# Exploring a minibinder against RecO

The target is the DNA repair protein RecO from Candidatus Roizmanbacteria.

Target sequence: MSYRIHKEADEGIVLVKKQVLHSDVLIVVFTHHFGKIALLAKGIQKITSKRISALQTGNIVKVIFSEKNNSLKYLSSVELISHLSAIKKDLVKMQHLYILLFMFDRLLPDSQKDPSTYGVCKRLLIQLAREKTNSIFLTKAMSEVLVQLGYGACNSYDECATITEEIIGKKMPVVLV

Starting binder sequence: MLTKEEVQKKVEEAVKEYLKIYDEYEEEKKKNGGKSTDKSDALLWKADTVLDKRFEKIFDESN

Predicted starting complex, target first:
């Protein structure tokens, strides 16, 4: 009897998209139950409008994916849960979104189940979409992520950025606000 | 290393480019009864991809 391909379904946040070949895209998703995983979306040019609409950076989505023999995971289908479009129409929210996604992508371990951290990250993005953003909100959000992951709290963008830089070995951007 | 003013300008340019392409996407859908087409799909993907690339560059230039 041959080995069977297992399909999994989960909710997640689209963190990063990277074009791999002419028509393939690697999508990094922080999932509720499977941690931060990378999914290969084969044939992006043959993807339906629903799939393209769902795969926008920062969206909260439901993914169905498969894995063969402990190797690359393949995106089977995707469905939009929440379109955070209000963020992408606001200059400051847009910068704060990309700072938070950068942190999620760099600070989260690969394939490590962490539903409580997922809940924190999801809530912060929803709050960014719904509320006015400023340096106070961003700092609190960054500090919450760092504390959630077992690092120290921080009280300013520069302090949070310094802690983050020490962990990831790369500079954080200059914040707009 | 970028100054605060340089980051501000680059973020403004990124958002302006995204919105321009997104508006083209919306117009293409309107021309087709609100339905997606290959052209509107390409525009939506382009808008999001351009935004991602612009911010990636801002982050790289911050080092």
């Amino acid at each position: 009897m041959s080995y069977r391909i297992h399909k999994e379904a989960d909710e997640g946040i689209v963190l990063v998209k990277k074009q791999v070949l002419h028509s393939d895209v690697l999508i990094v998703v922080f999932t509720h139950h499977f941690g931060k995983i990378a999914l290969l979306a084969k044939g992006i040019q043959k993807i339906t409008s629903k799939r393209i609409s769902a795969l926008q950076t920062g969206n909260i989505v439901k993914v169905i994916f498969s894995e063969k023999n402990n190797s690359l995971k393949y995106l089977s289908s995707v469905e939009l849960i929440s379109h955070l479009s209000a963020i992408k129409k606001d200059l400051v929210k847009m910068q704060h979104l990309y700072i938070l996604l950068f942190m999620f992508d760099r600070l989260l371990p690969d394939s490590q189940k962490d539903p409580s951290t997922y809940g924190v990250c999801k809530r912060l993005l929803i709050q960014l979409a719904r509320e006015k953003t400023n340096s106070i909100f961003l700092t609190k959000a960054m500090s919450e992520v760092l504390v959630q992951l077992g690092y120290g709290a921080c009280n300013s963008y520069d302090e949070c950025a310094t802690i983050t830089e020490e962990i990831i070995g790369k500079k954080m951007p200059v914040v707009l606000v | 290393m970028l100054t605060k003013e340089e980051v501000q300008k680059k973020v403004e340019e990124a958002v302006k480019e995204y919105l321009k392409i997104y508006d083209e996407y919306e117009e293409e859908k309107k021309k087709n009864g609100g339905k997606s087409t290959d052209k509107s799909d390409a525009l939506l993907w382009k808008a999001d991809t351009v935004l991602d690339k612009r911010f990636e560059k801002i982050f790289d230039e911050s080092n």

All structures here are computer models, and every effect on binding is predicted from them rather than measured.

## 1. Positions 51 and 52

What happens when the starting binder, the first parent, takes L to I at position 51 and D to P at position 52, both in helix 2?

Result: The modelled interaction gets much weaker. P52 loses the aspartate's salt bridge to target K17 and hydrogen bonds to target T57 and Y98. I51 still touches target Y98 but leaves K88 and M94, and the binder shifts. Proline may also distort the helix.

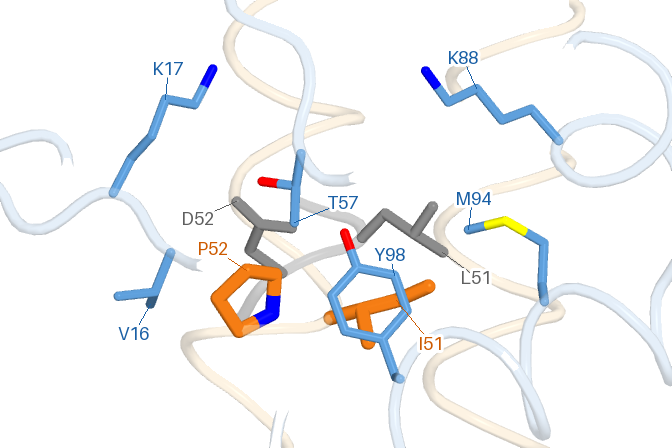
L to I at position 51 and D to P at position 52, with old side chains gray, new ones orange, and target residues including K17, T57 and Y98 blue. Dashes in these pictures mark polar contacts in a single prediction; the text goes by what most predictions agree on, which may be fewer bonds.

## 2. Positions 11, 44 and 51

What follows from V to I at position 11 in helix 1, with L to R at position 44 and L to Y at position 51 in helix 2?

Result: This combination is predicted to weaken binding greatly. In the parent, V11 rests against target L91 and L176, L44 against target I52, S53 and Q56, and L51 against target K88, M94 and Y98. Larger side chains may crowd these sites, but the variant cannot be placed reliably, so the cause is uncertain.

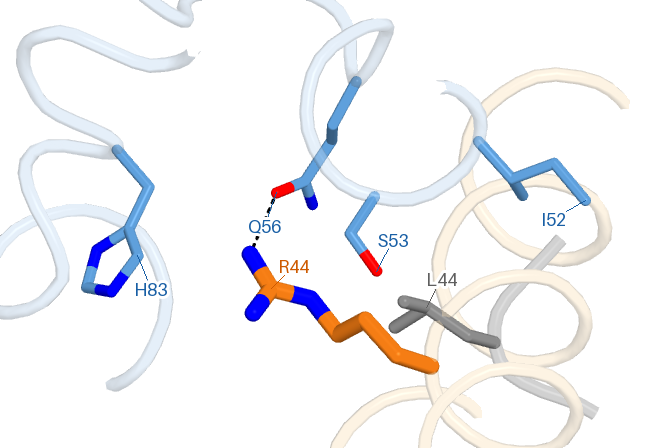
L to R at position 44, beside target I52, S53, Q56 and H83.

## 3. Positions 48 and 52

How does helix 2 respond to D to F at position 48 and D to W at position 52?

Result: Predicted binding weakens sharply. The binder moves, with F48 meeting target Q56, K88 and M94, and W52 reaching target L97, Y98 and L101 while still hydrogen bonding to T57. The new packing apparently cannot make up for the aspartates' salt bridges to target K17 and K88.

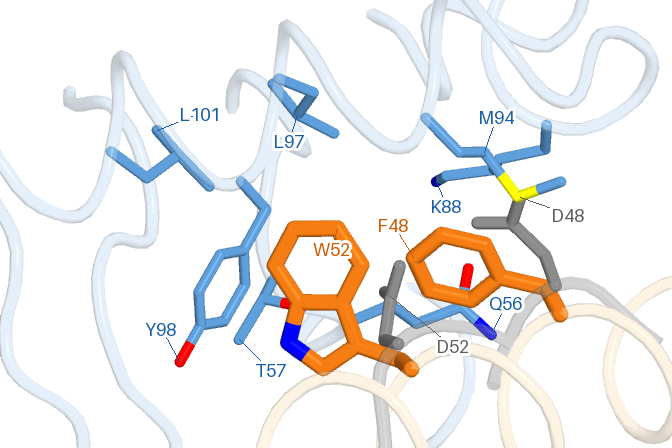
D to F at position 48 and D to W at position 52 near target T57, K88 and Y98, with the parent overlaid on the new pose.

## 4. Positions 15 and 59

What about V to E at position 15 in helix 1 and F to I at position 59 in helix 2?

Result: The pair makes the modelled interaction far weaker. In a shifted pose, E15 gains a hydrogen bond to target Q95 but loses M94. F59 lies against target Y98, I99, F102 and P173, whereas I59 reaches only P173. Uncovering that hydrophobic patch is a plausible cost, though neither replacement is tested alone.

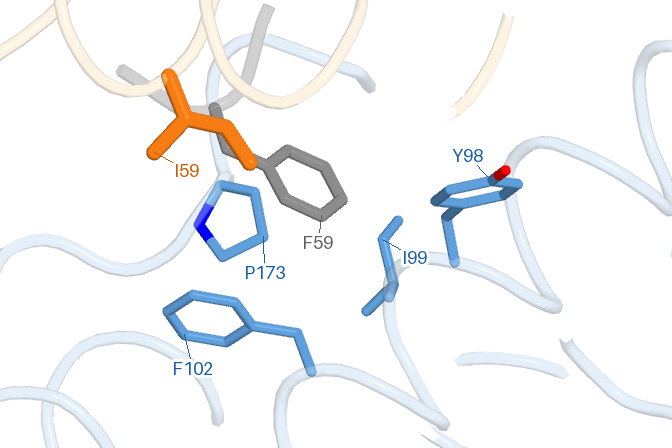
F to I at position 59, with target Y98, I99, F102 and P173.

## 5. Position 12

What does a charge reversal in helix 1, E to R at position 12, do?

Result: It is predicted to weaken binding. The side chain leaves target L91 for L176, and the binder repositions. Binder D41 and L44 lose target I52, and binder D48 loses its salt bridge to target K88, so the cost may arise far from the replacement.

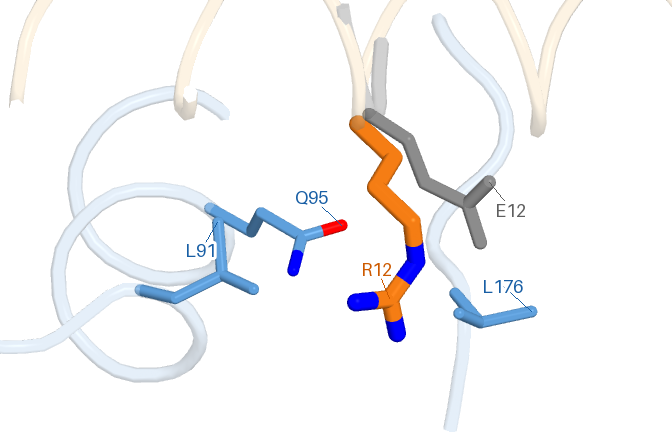
E to R at position 12 near target L91, Q95 and L176, with the parent overlaid on the new pose.

## 6. Positions 2 and 19

How does a variant fare with L to R at position 2, in the opening loop, and L to I at position 19, in helix 1?

Result: The modelled interaction gets weaker. R2 loses a faint contact with target V174, while position 19 grazes target K89 instead of K88. These small changes explain little. Elsewhere, binder E26 gains a salt bridge to target K89, but binder D41, L44 and L51 lose contacts with target S49, I52 and K88, respectively.

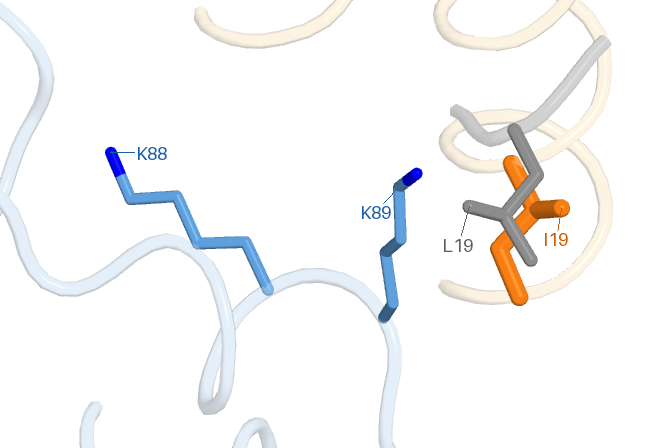
L to I at position 19, next to target K88 and K89.

## 7. Positions 4, 16 and 62

What comes of K to A at position 4 and K to A at position 16 in helix 1, plus S to A at position 62 in helix 2?

Result: Together they are predicted to strengthen binding, and this variant becomes the parent. A4 settles against target V174 and L176, which the lysine only brushes. A62 adds target K171 and M172 to the serine's contact with P173. Position 16 has no lasting contact either way. Small, helix-favoring alanines may fit this target loop more closely, although the credit cannot be divided.

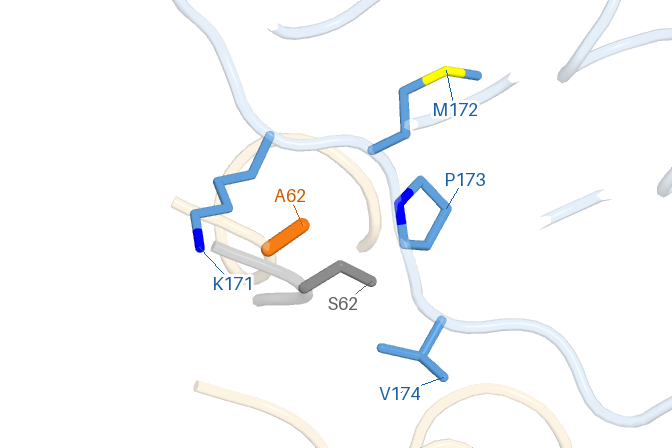
S to A at position 62, alongside target K171, M172, P173 and V174.

## 8. Position 15

What is the effect of V to K at position 15?

Result: The modelled interaction gets stronger, so K15 is carried forward. Like valine, lysine touches target L91 and M94, and binder L19 now meets target K89, although binder A4 and V7 lose target V174 and P173, respectively. Lysine's long carbon chain probably preserves the nonpolar packing, but the contacts do not clearly explain the gain.

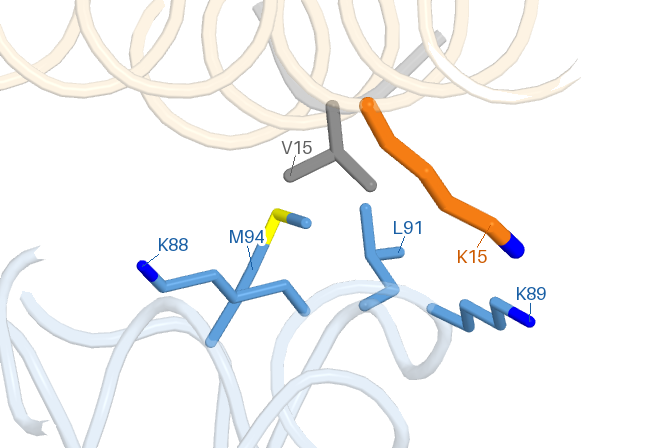
V to K at position 15, with target K88, K89, L91 and M94.

## 9. Positions 38 and 52

What happens with D to T at position 38 and D to L at position 52, both in helix 2?

Result: Binding is predicted to be much weaker. The variant has no dependable placement on the target. In the parent, D38 makes no stable contact, whereas D52 bonds with target K17, T57 and Y98. Leucine's side chain cannot form those polar bonds, making it the likelier cause.

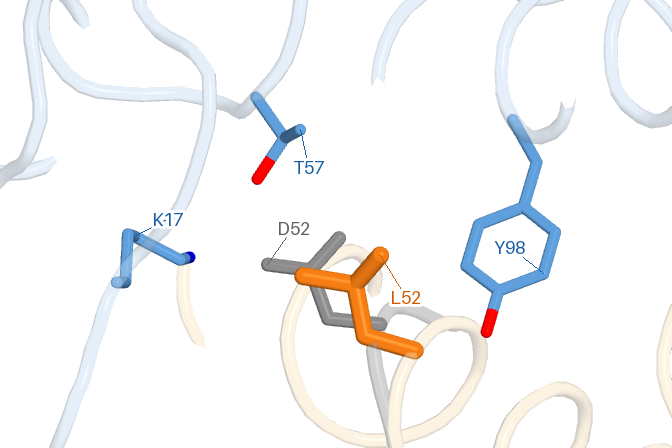
D to L at position 52, near target K17, T57 and Y98.

## 10. Position 48

How does D to Q at position 48 compare with the parent?

Result: This single replacement is predicted to weaken binding greatly. Q48 still touches target Q56 and hydrogen bonds to the backbone of target T57, but the salt bridges to target K17 and K88 disappear. This suggests that a neutral polar group cannot stand in for a negative charge between these lysines.

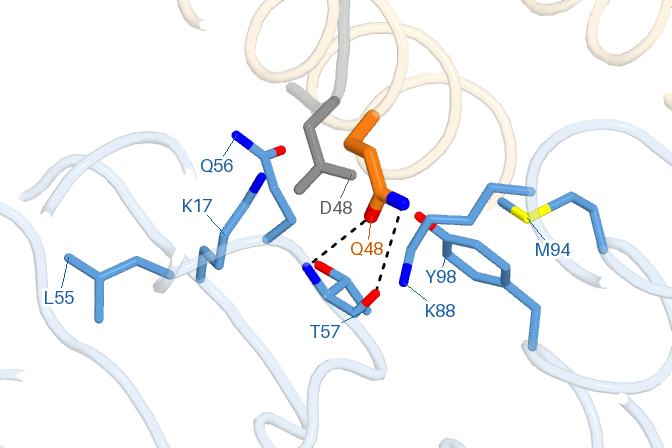
D to Q at position 48, among target K17, Q56, T57 and K88.

## 11. Position 63

What does N to E at position 63, the binder's C-terminus, change?

Result: The modelled interaction stays about the same, and the parent is kept. E63 retains the asparagine's contacts with target K170 and K171 and adds a salt bridge to K170. At a chain end, flexibility and exposure to water may leave such a pair worth little.

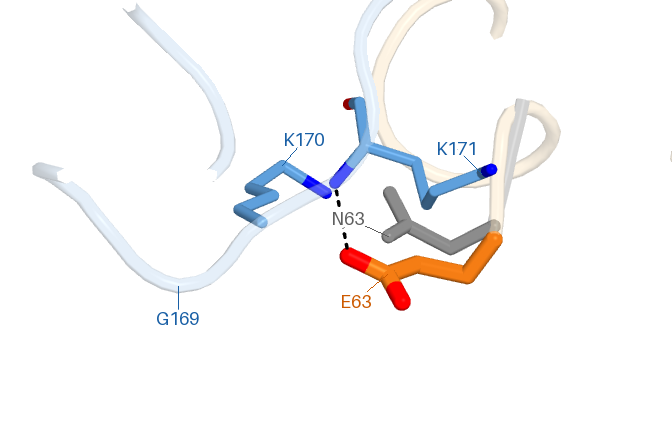
N to E at position 63, beside target G169, K170 and K171.

## 12. Position 55

What follows from adding a hydroxyl in helix 2, with F to Y at position 55?

Result: The modelled interaction becomes far weaker. The ring keeps target Y98 but trades M94 and Q95 for V174. Helix 1 contacts change too, with binder V11 and E12 losing target L91. The hydroxyl may be hard to accommodate where the phenylalanine sits.

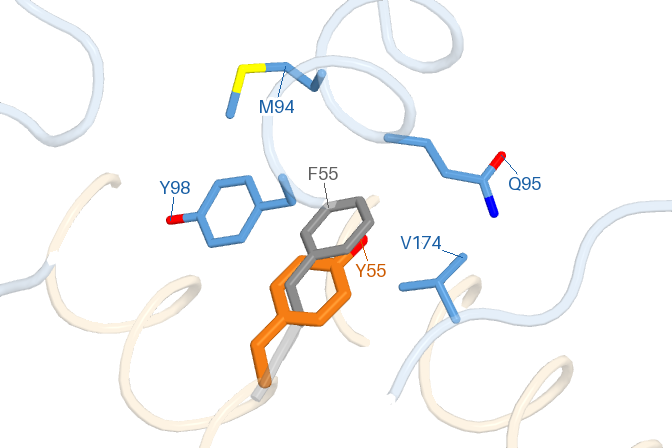
F to Y at position 55, with target M94, Q95, Y98 and V174.

## 13. Positions 48 and 51

What about D to N at position 48 together with L to F at position 51?

Result: A large weakening of binding is predicted. N48 hydrogen bonds to target K17, Y98 and the T57 backbone, but forms no salt bridge. F51 keeps target M94 and Y98 while losing K88. The missing charge is again a likely factor, though the bulkier ring may contribute.

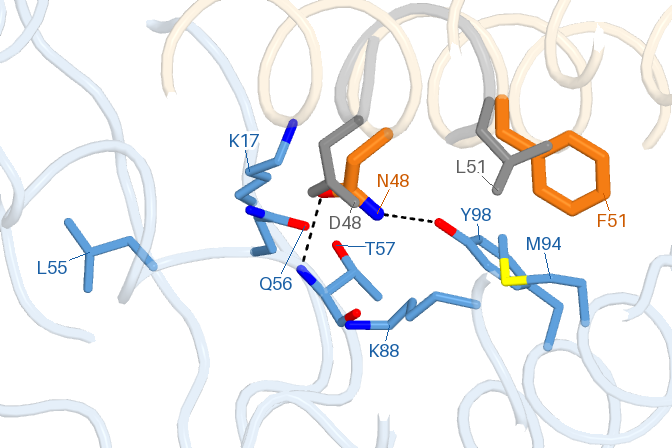
D to N at position 48 and L to F at position 51, near target K17, T57, K88 and Y98.

## 14. Positions 48 and 51

How do D to E at position 48 and L to N at position 51 fare?

Result: They are predicted to weaken binding severely. No trustworthy pose emerges, so the new contacts are unknown. Glutamate keeps the charge but may be too long to sit between target K17 and K88, while asparagine may suit target M94 and Y98 poorly. Either could be responsible.

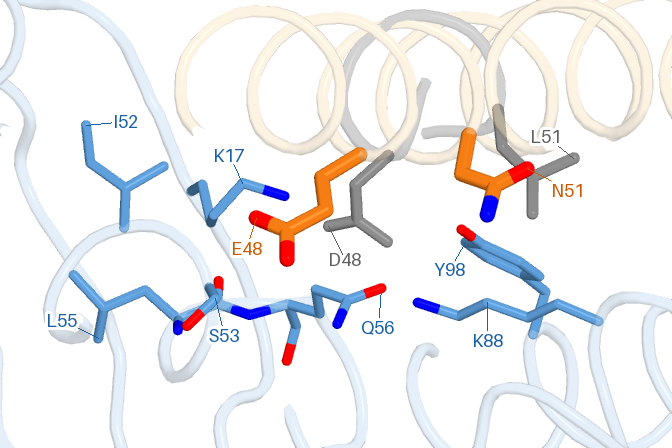
D to E at position 48 and L to N at position 51 near target K17, K88 and Y98, with the variant overlaid on the parent's pose.

## 15. Position 48

What does D to Y at position 48 do on its own?

Result: The modelled interaction gets much weaker. Y48 lies against target I52, S53 and Q56, giving up the salt bridges to target K17 and K88 and the bond to the T57 backbone. As with phenylalanine, aromatic packing seems a poor exchange for this polar network.

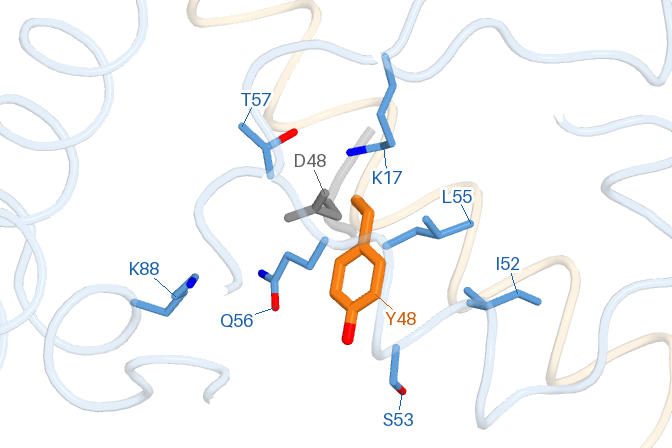
D to Y at position 48, with target K17, I52, S53, Q56 and K88.

## 16. Positions 41 and 55

What comes of D to N at position 41 and F to W at position 55, both in helix 2?

Result: The pair is predicted to strengthen binding, and both replacements join the parent. N41 exchanges the aspartate's contact with target I52 for packing and a backbone hydrogen bond at target S49, to which binder D38 also bonds. Unlike tyrosine, W55 keeps target M94, Q95 and Y98. Better anchoring at target S49, the broader ring, or both may account for the gain.

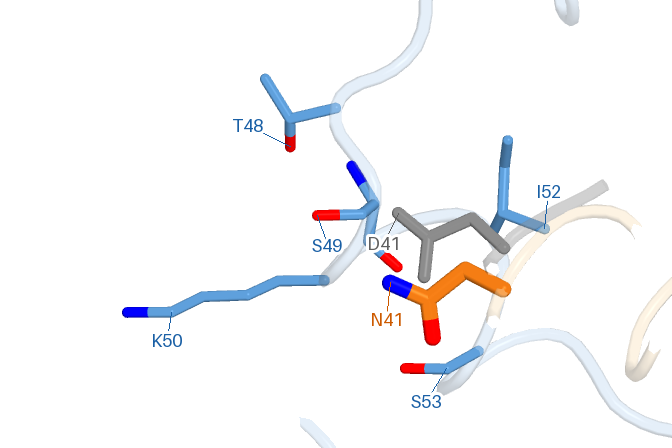
D to N at position 41, near target S49, K50, I52 and S53.

## 17. Positions 18, 41 and 52

What is the effect of Y to D at position 18 in helix 1, with N to Q at position 41 and D to V at position 52?

Result: Predicted binding is far weaker, and the parent stays. The variant cannot be positioned with confidence. It removes the ring that rests on target K88, lengthens the side chain bonded to target S49, and eliminates a charged partner of target K17. The last fits the other results at position 52, but its share is unknown.

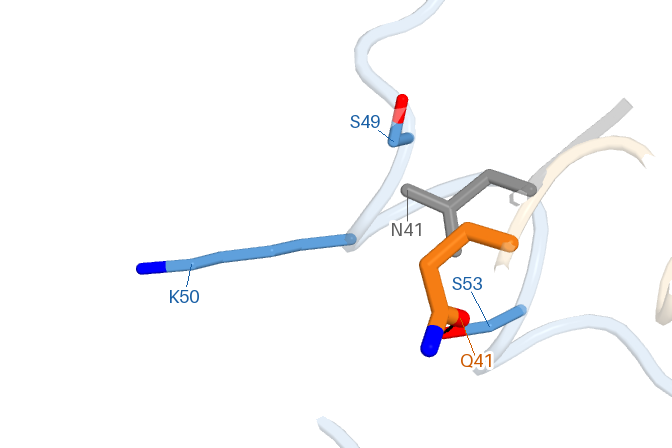
N to Q at position 41, beside target S49, K50 and S53.

## Which design comes out best?

Variant 16 does, with a modelled interaction far stronger than the starting binder's and a confidently predicted interface. It carries K to A at positions 4 and 16, V to K at position 15, D to N at position 41, F to W at position 55 and S to A at position 62.

Final binder sequence: MLTAEEVQKKVEEAKAEYLKIYDEYEEEKKKNGGKSTDKSNALLWKADTVLDKRWEKIFDEAN

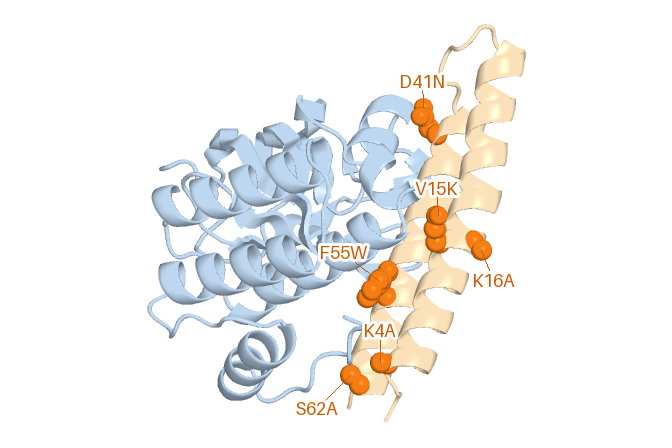
The whole final complex, with the target pale blue, the binder pale orange and side chains that differ from the start as orange spheres.

## What does this target want from a binder?

The predictions favor aspartates at binder positions 48 and 52, which between them engage target K17, T57, K88 and Y98. Every variant that replaces either has much weaker predicted binding, although only position 48 is changed alone.

Beside this polar center, they favor hydrophobic side chains: leucine at 51, tryptophan or phenylalanine at 55 and phenylalanine at 59, covering target M94, Y98, F102 and P173. Binder L44 and W45 cover the region around target I52 and Q56, though neither is tested individually.

Toward the edges, the models prefer alanines at 4 and 62 against the target's C-terminal loop and asparagine at 41 near target S49, each introduced alongside other replacements. Lysine at 15, against target L91 and M94, is favored on its own.

The predictions argue against neutral or aromatic residues in place of the central aspartates, tyrosine at 55 and arginine at 12. Less certainly, they also discourage replacing L51 or shrinking F59.